Binding a bacterial DUF1653 domain-containing protein

The target is a bacterial DUF1653 domain-containing protein: MKINNELFLWGQYKHYKGHSCVVIGEAMHSETLEELVIYTHDGKLWCRPKKMFLENIEIDGKIIPRFQFIETKNHMPKGKANENLL

The starting design is a 93-residue minibinder: GLENLSFEEKQDLFLDELRRLHREAEEKGLEEERNNFLTDMAFRAASGVSWVEAFKNPSSKKGREALEKLIKKGVDFSRLEEIMKAMAKNSSQ

A model of the two together, with the target as the first chain:
């Protein structure tokens, strides 16, 4: 089964337990150099290793993504993505 | 204002304000500082500290330095703080 392993800024993802989140950034841990994902869920900010965010898990004998990509929530018009953005 | 909004509407405002802050930080060349501060907030909240408190008082040296630089360069957090306070009221027992 092919699983999307890409991280998209402003991407909406669905956690395998059913809740949604939106990716708002990436960071690198300054000491371990591990990549981290910063995301929103339930009106809060969350952070976890990028590897764990993008990994597959096994539930009831099925291999599914921990976070399933749904769509990017970028609403900026293409012709107005320049200096007129506020 | 905010007291008349559903929690879902407040979450939409929260996301919109984060987009504005991302744009402001990008315009000022402060993307790394933004990410360091937001990461510190997320780790503090996961440790059981209310995240309104985590926002006001970063615990790590890197998070504190990031917040200080963002404020010094004029990044405005007042609207984000207002929204976070309104959402915290919705989660009270």
């Amino acid at each position: 089964m092919k699983i999307n392993n890409e991280l998209f800024l402003w991407g909406q993802y669905k956690h395998y337990k059913g809740h949604s989140c939106v990716v708002i950034g990436e960071a690198m841990h300054s000491e371990t150099l591990e990549e981290l994902v910063i995301y929103t869920h339930d009106g809060k900010l969350w952070c976890r290793p990028k590897k764990m965010f993008l990994e597959n898990i096994e539930i009831d004998g099925k291999i599914i993504p921990r976070f399933q990509f749904i769509e990017t929530k970028n609403h900026m018009p293409k012709g107005k993505a320049n200096e007129n953005l506020l | 204002g905010l007291e008349n909004l559903s929690f879902e509407e407040k979450q939409d405002l929260f996301l919109d304000e984060l987009r504005r802050l991302h744009r402001e930080a990008e315009e000022k060349g402060l993307e790394e500082e933004r990410n360091n501060f937001l990461t510190d907030m997320a780790f503090r909240a996961a440790s059981g500290v209310s995240w309104v408190e985590a926002f006001k008082n970063p615990s790590s040296k890197k998070g504190r330095e990031a917040l200080e630089k963002l404020i010094k360069k004029g990044v405005d957090f007042s609207r984000l703080e207002e929204i976070m306070k309104a959402m915290a009221k919705n989660s009270s027992q």

Every structure and effect on binding described here comes from computation, not experiment.

What happens to binding when the starting design carries Gln11Glu? It probably stays about level. In the binder's first helix, Gln11 rests against target Asp42, whereas glutamate hydrogen-bonds to the backbone of neighboring Gly43. A negative charge near an aspartate may offset that bond. The starting design remains the template, the best design so far, against which each trial is compared.

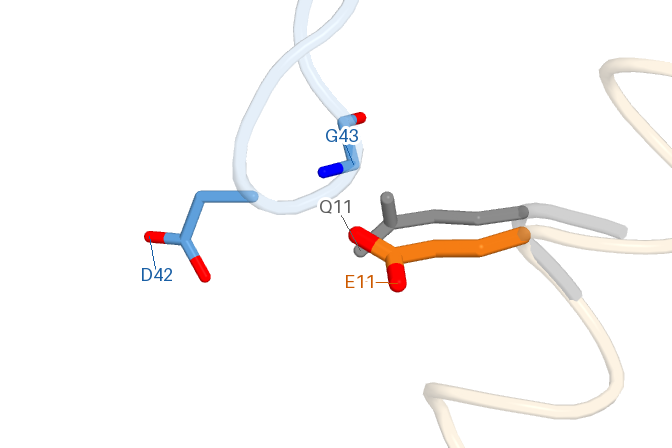
Gln11Glu beside target Asp42 and Gly43, with the old side chain gray, the new one orange and target residues blue. Only one of the repeated predictions is pictured each time, with dashes for its possible hydrogen bonds; the text follows the consensus of the predictions, so the two can differ.

Should we expect Thr39Ala to boost binding? Yes, a boost is likely. Thr39, in the binder's second helix, only grazes target Ala27, Leu36 and Ile38, while alanine packs against Ile38. A small nonpolar side chain may let the helix settle onto this hydrophobic patch. Ala39 joins the template.

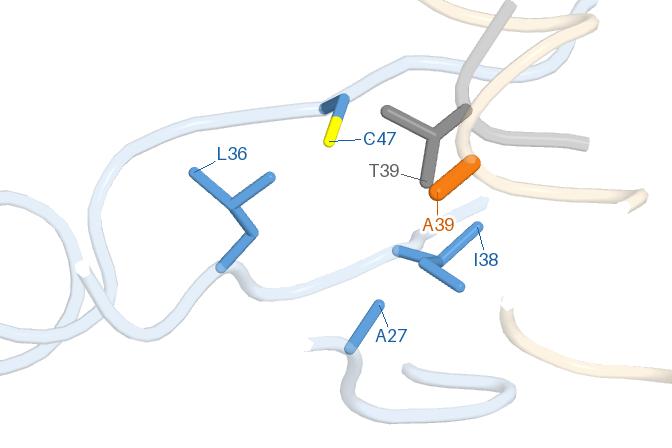
Thr39Ala with target Ala27, Leu36, Ile38 and Cys47.

Does Arg23Phe help, hurt or make no difference? It is predicted to hurt badly. Neither side chain keeps a steady hold on the target from this first-helix position, yet binder Asn35 and Ala39 both lose their packing against target Ile38. The contacts do not explain this distant effect. Arg23 stays.

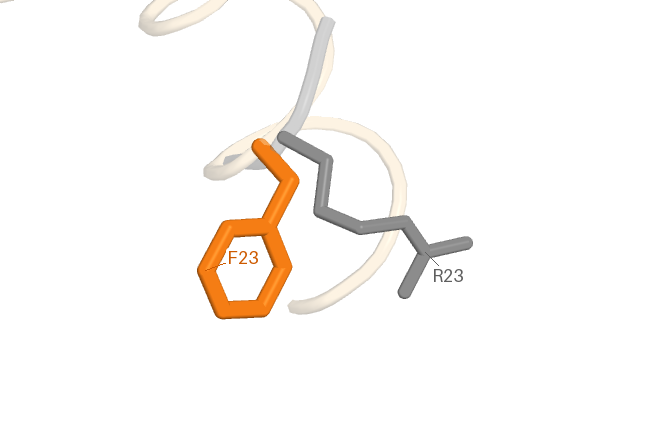
Arg23Phe, with no target residue close enough to draw.

How does binding shift, if at all, with Leu38Asn? The prediction shifts sharply downward. Leu38, in the binder's second helix, packs against target Ile38, and with asparagine no reliable bound arrangement emerges. A polar amide is probably a poor partner for that greasy surface. Leucine is retained.

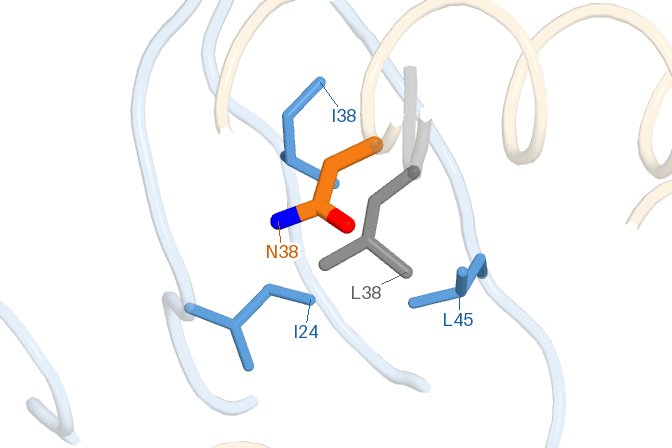
Leu38Asn with target Ile24, Ile38 and Leu45.

Which direction does binding move with Gln11Pro? Steeply downward, by prediction. Binder Gln11 only brushes target Asp42 and Gly43 in this template, yet the proline variant cannot be placed with confidence. Since glutamate was tolerated, the likely trouble is proline disrupting the first helix. The template is unchanged.

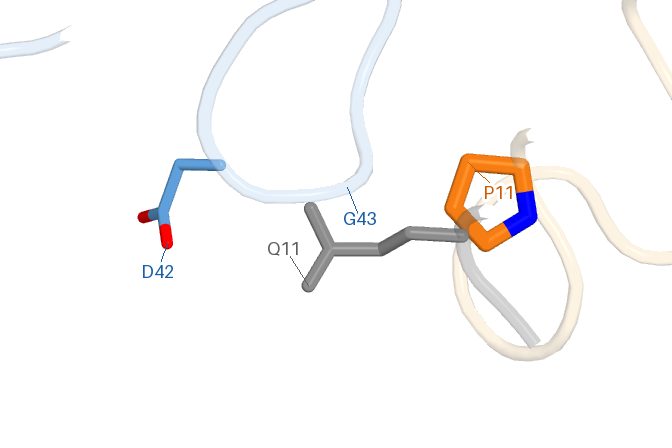
Gln11Pro near target Asp42 and Gly43.

How does Phe43Ile/Trp51Gln alter the interaction? The modelled interaction is enhanced. In the binder's second helix, Phe43 touches target Leu36 and Cys47, and isoleucine keeps only Cys47. In the third helix, Trp51 lies against target Lys44 and Leu45; glutamine still packs on Lys44 and hydrogen-bonds to the backbone of Gly43 and Leu45. Binder Leu38 also gains contact with Leu45. An amide seems well suited to this exposed backbone, though neither replacement is tested alone. Both enter the template.

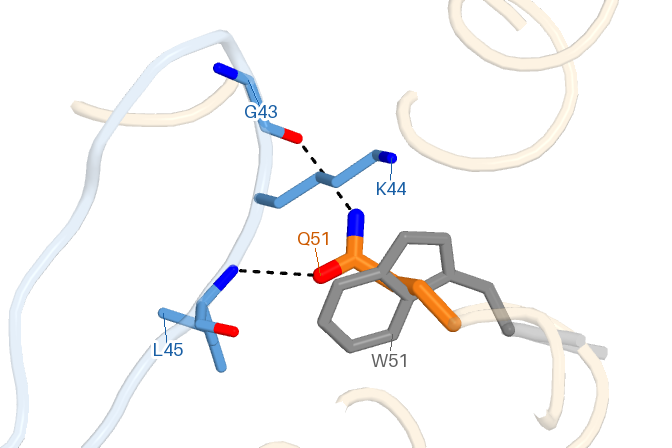
Trp51Gln with target Gly43, Lys44 and Leu45.

What happens to binding with Phe14Ser/Arg79Tyr? It probably deteriorates greatly, and no dependable complex is modelled. Phe14, in the binder's first helix, covers target Gly43, Lys44 and Leu45, while Arg79, in the fifth, has no lasting target contact. Trading a broad ring for a small hydroxyl is the likelier cause, but the pairing leaves that unproven. Neither is kept.

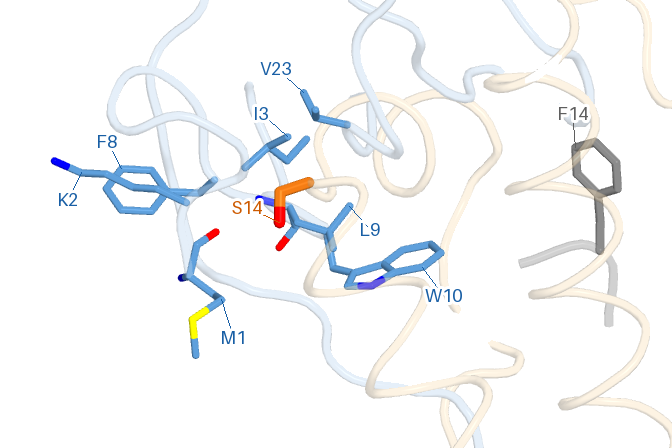
Phe14Ser, overlaid on the template's pose, with target residues including Phe8, Leu9, Trp10 and Val23.

Should we expect Arg23Phe to boost binding on the current template? No, expect little change. Again, neither binder side chain steadily touches the target. The earlier large penalty does not recur, so it may depend on the surrounding design or reflect uncertainty in the modelling. Arg23 remains.

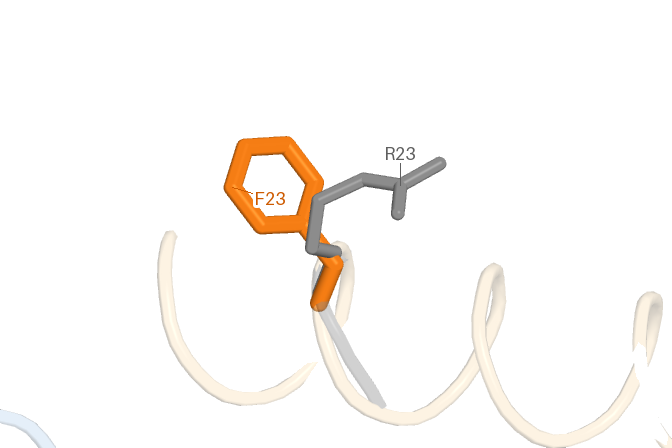
Arg23Phe on the current template, with no target residue near enough to show.

Is Leu38Trp/Met41Tyr helpful, harmful or neutral? Harmful, according to the prediction. Both second-helix positions still touch target Leu45, but Trp38 lacks leucine's contact with target Ile38. Binder Ala39 also loses Ile38, and Gln51 loses its bond to target Gly43, although Ile43 gains target Leu36. The bulkier rings may nudge the helix out of place. Both are discarded.

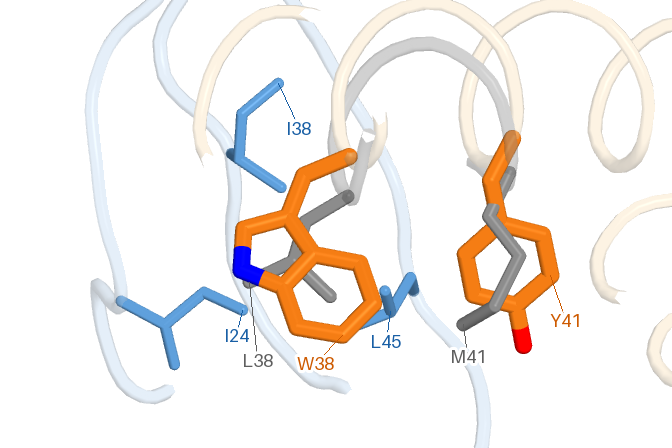
Leu38Trp/Met41Tyr with target Ile24, Ile38 and Leu45.

Can you tell how binding shifts with Ala39Ile/Ala42Phe? It is expected to fall a long way. In the binder's second helix, Ala39 meets target Ile38, and Ala42 nestles against Leu45, Trp46 and Cys47. With both enlarged, no convincing pose is found. The helix probably lies too close to these strands for the added bulk, though either replacement could be responsible. The alanines stay.

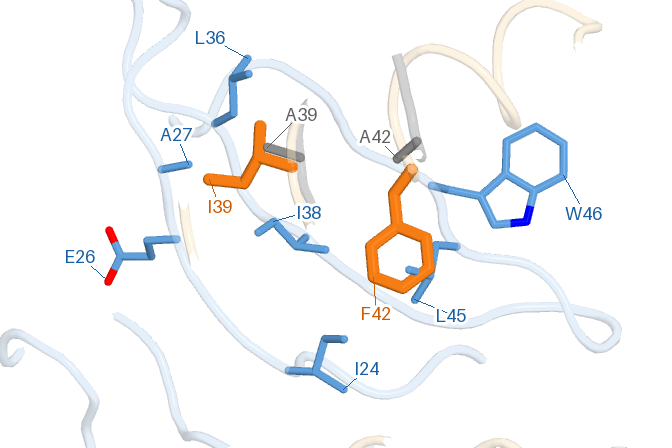
Ala39Ile/Ala42Phe, overlaid on the template's pose, with target residues including Leu36, Ile38, Leu45 and Trp46.

Which way does binding move with His22Gly? In the prediction it stays roughly flat. His22, in the binder's first helix, packs against target Leu9, Trp10 and Ile24 and hydrogen-bonds to the Ile24 backbone. Glycine gives all this up, but binder Arg34 now bonds to that backbone, which may compensate. The template keeps His22.

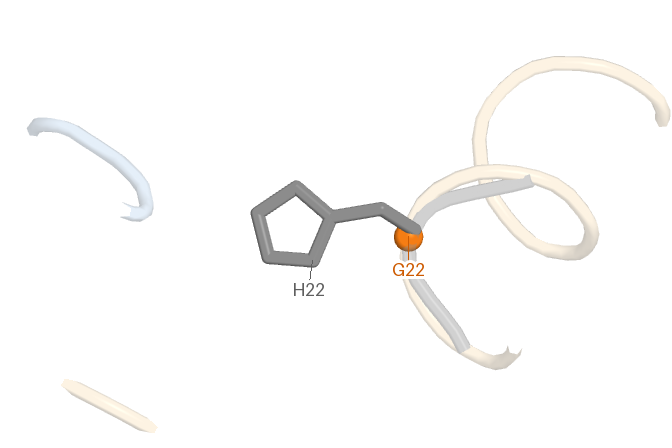
His22Gly, with no target residue within drawing range.

How does Leu2Tyr/Gln51Ala affect the interaction? The computed interaction is greatly diminished, leaving no trustworthy pose. Binder Leu2 sits in a loop without steady target contact. Alanine at 51, however, cannot make glutamine's side-chain bonds to target Gly43 and Leu45, and has little reach toward Lys44. That is the more plausible cause, although it is not isolated. Neither replacement is adopted.

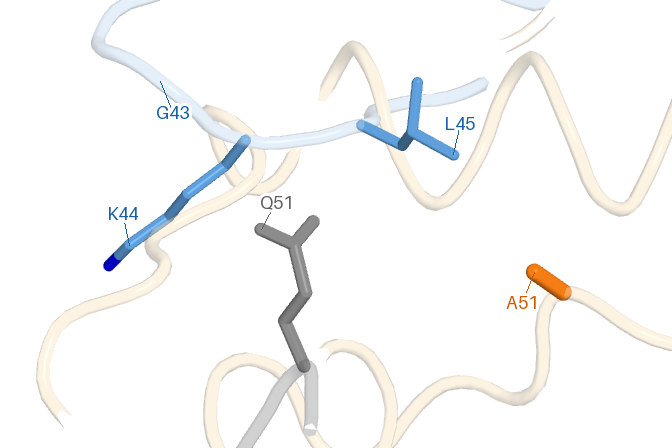
Gln51Ala, overlaid on the template's pose, with target Gly43, Lys44 and Leu45.

What happens when the binder carries Arg19Phe/Gln51His? Binding probably deteriorates. Arg19, in the first helix, packs against target Trp10, Asn74 and His75 and bonds to the Lys73 backbone; phenylalanine retains only Trp10. His51 touches target Lys44 and Leu45 and keeps the Leu45 backbone bond, but not the one to Gly43. Binder Phe14 also loses Lys44, and Leu38 loses Leu45. Rigid rings may fit less well than the flexible originals, though the blame cannot be divided. The template stands.

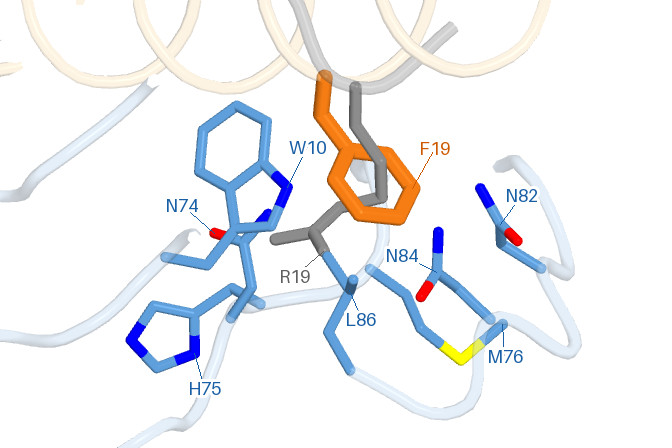
Arg19Phe with target residues including Trp10, Asn74, His75 and Met76.

Should we expect Arg19Met/Ala46Gln/Met87Leu to strengthen binding? Yes, a gain is likely. Binder Met19, like phenylalanine before it, keeps only target Trp10, so arginine's other contacts appear dispensable. In the second helix, Ala46 has no steady contact, whereas glutamine reaches target Trp46 and Cys47 and bonds to the Cys47 backbone. Leu87, in the fifth helix, packs against target Gly43 as methionine did. Binder Gln11 and Arg34 also gain bonds to the backbone of target Gly43 and Ile24, respectively. Gln46 is an attractive explanation, but only the trio is tested. All three join the template.

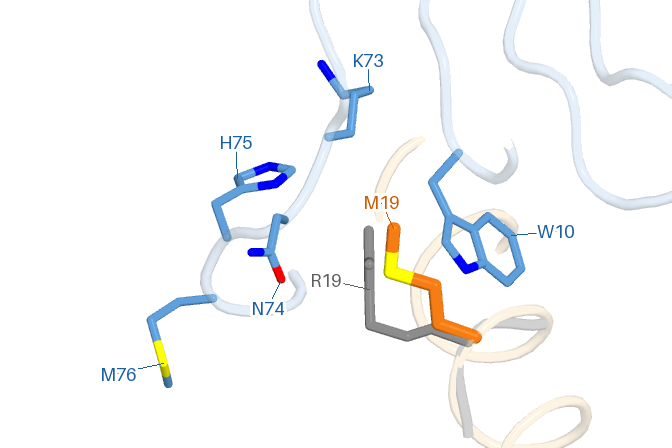
Arg19Met with target Trp10, Lys73, Asn74, His75 and Met76.

Does Gln11Glu/Arg23Phe help, hurt or leave binding alone? It is expected to hurt. Binder Glu11 keeps the bond to target Gly43 but loses glutamine's packing on Asp42 and Gly43, and puts a negative charge close to Asp42. Phe23 just skims target Met76, and binder His22 loses target Leu9. Repulsion may contribute, but Gln11Glu alone was about neutral earlier, so the cause is uncertain. Both are dropped.

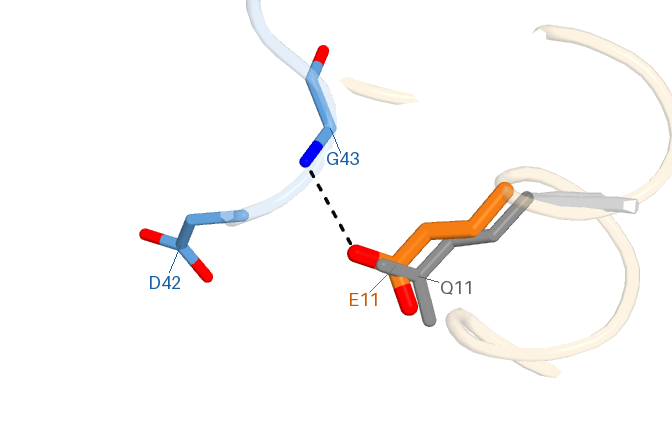
Gln11Glu next to target Asp42 and Gly43.

How, if at all, does binding shift with Arg23Phe/Asp76Ser? It shifts downward in the prediction. Binder Phe23 now packs against target Pro77, a contact arginine lacks, while binder loop position 76 makes no steady contact as either aspartate or serine. Binder Gln11 loses its packing on target Asp42. These small changes do not clearly account for the decline, and neither replacement is kept.

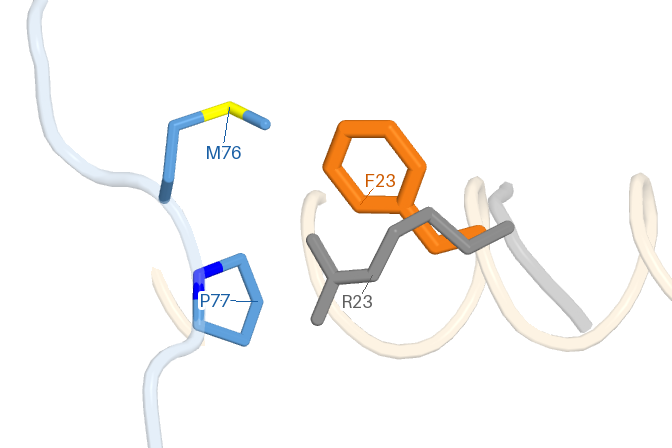
Arg23Phe with target Met76 and Pro77.

The best design carries Arg19Met/Thr39Ala/Phe43Ile/Ala46Gln/Trp51Gln/Met87Leu and, with a confidently modelled interface, is predicted to bind far better than the start: GLENLSFEEKQDLFLDELMRLHREAEEKGLEEERNNFLADMAIRAQSGVSQVEAFKNPSSKKGREALEKLIKKGVDFSRLEEIMKALAKNSSQ

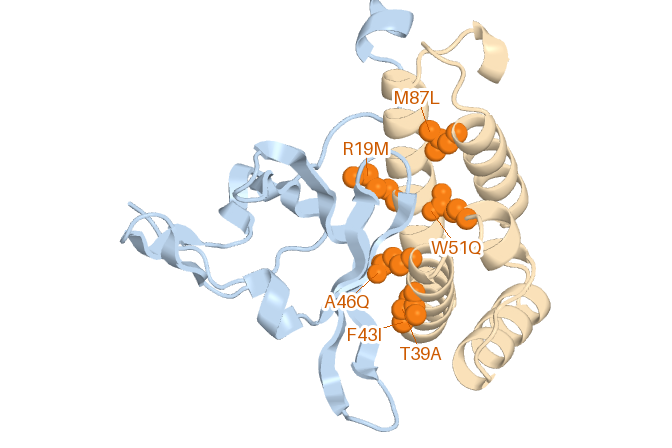
The final complex, with the target pale blue, the binder pale orange and side chains that differ from the start as orange spheres.

The predictions favor a binder that lays closely fitting nonpolar side chains over target Ile38, Leu45 and Cys47. That means an aromatic ring at binder position 14, leucine at 38, methionine at 41, isoleucine at 43, and small alanines at 39 and 42. Binder Leu15, Leu18 and Met19 cover a second hydrophobic patch around target Trp10. Around these patches, the favored design offers hydrogen bonds to the target's backbone: binder Gln11 to Gly43, Gln51 to Gly43 and Leu45, Gln46 to Cys47, Arg34 to Ile24, Asn35 to Glu26 and Lys62 to Met28.

The predictions argue against proline at binder position 11 and asparagine at 38. With less certainty, since these replacements came in pairs, they also disfavor extra bulk at 38, 39, 41 and 42, small side chains at 14 and 51, and a negative charge beside target Asp42. Phenylalanine at binder position 23 brings no predicted gain in any design that carries it.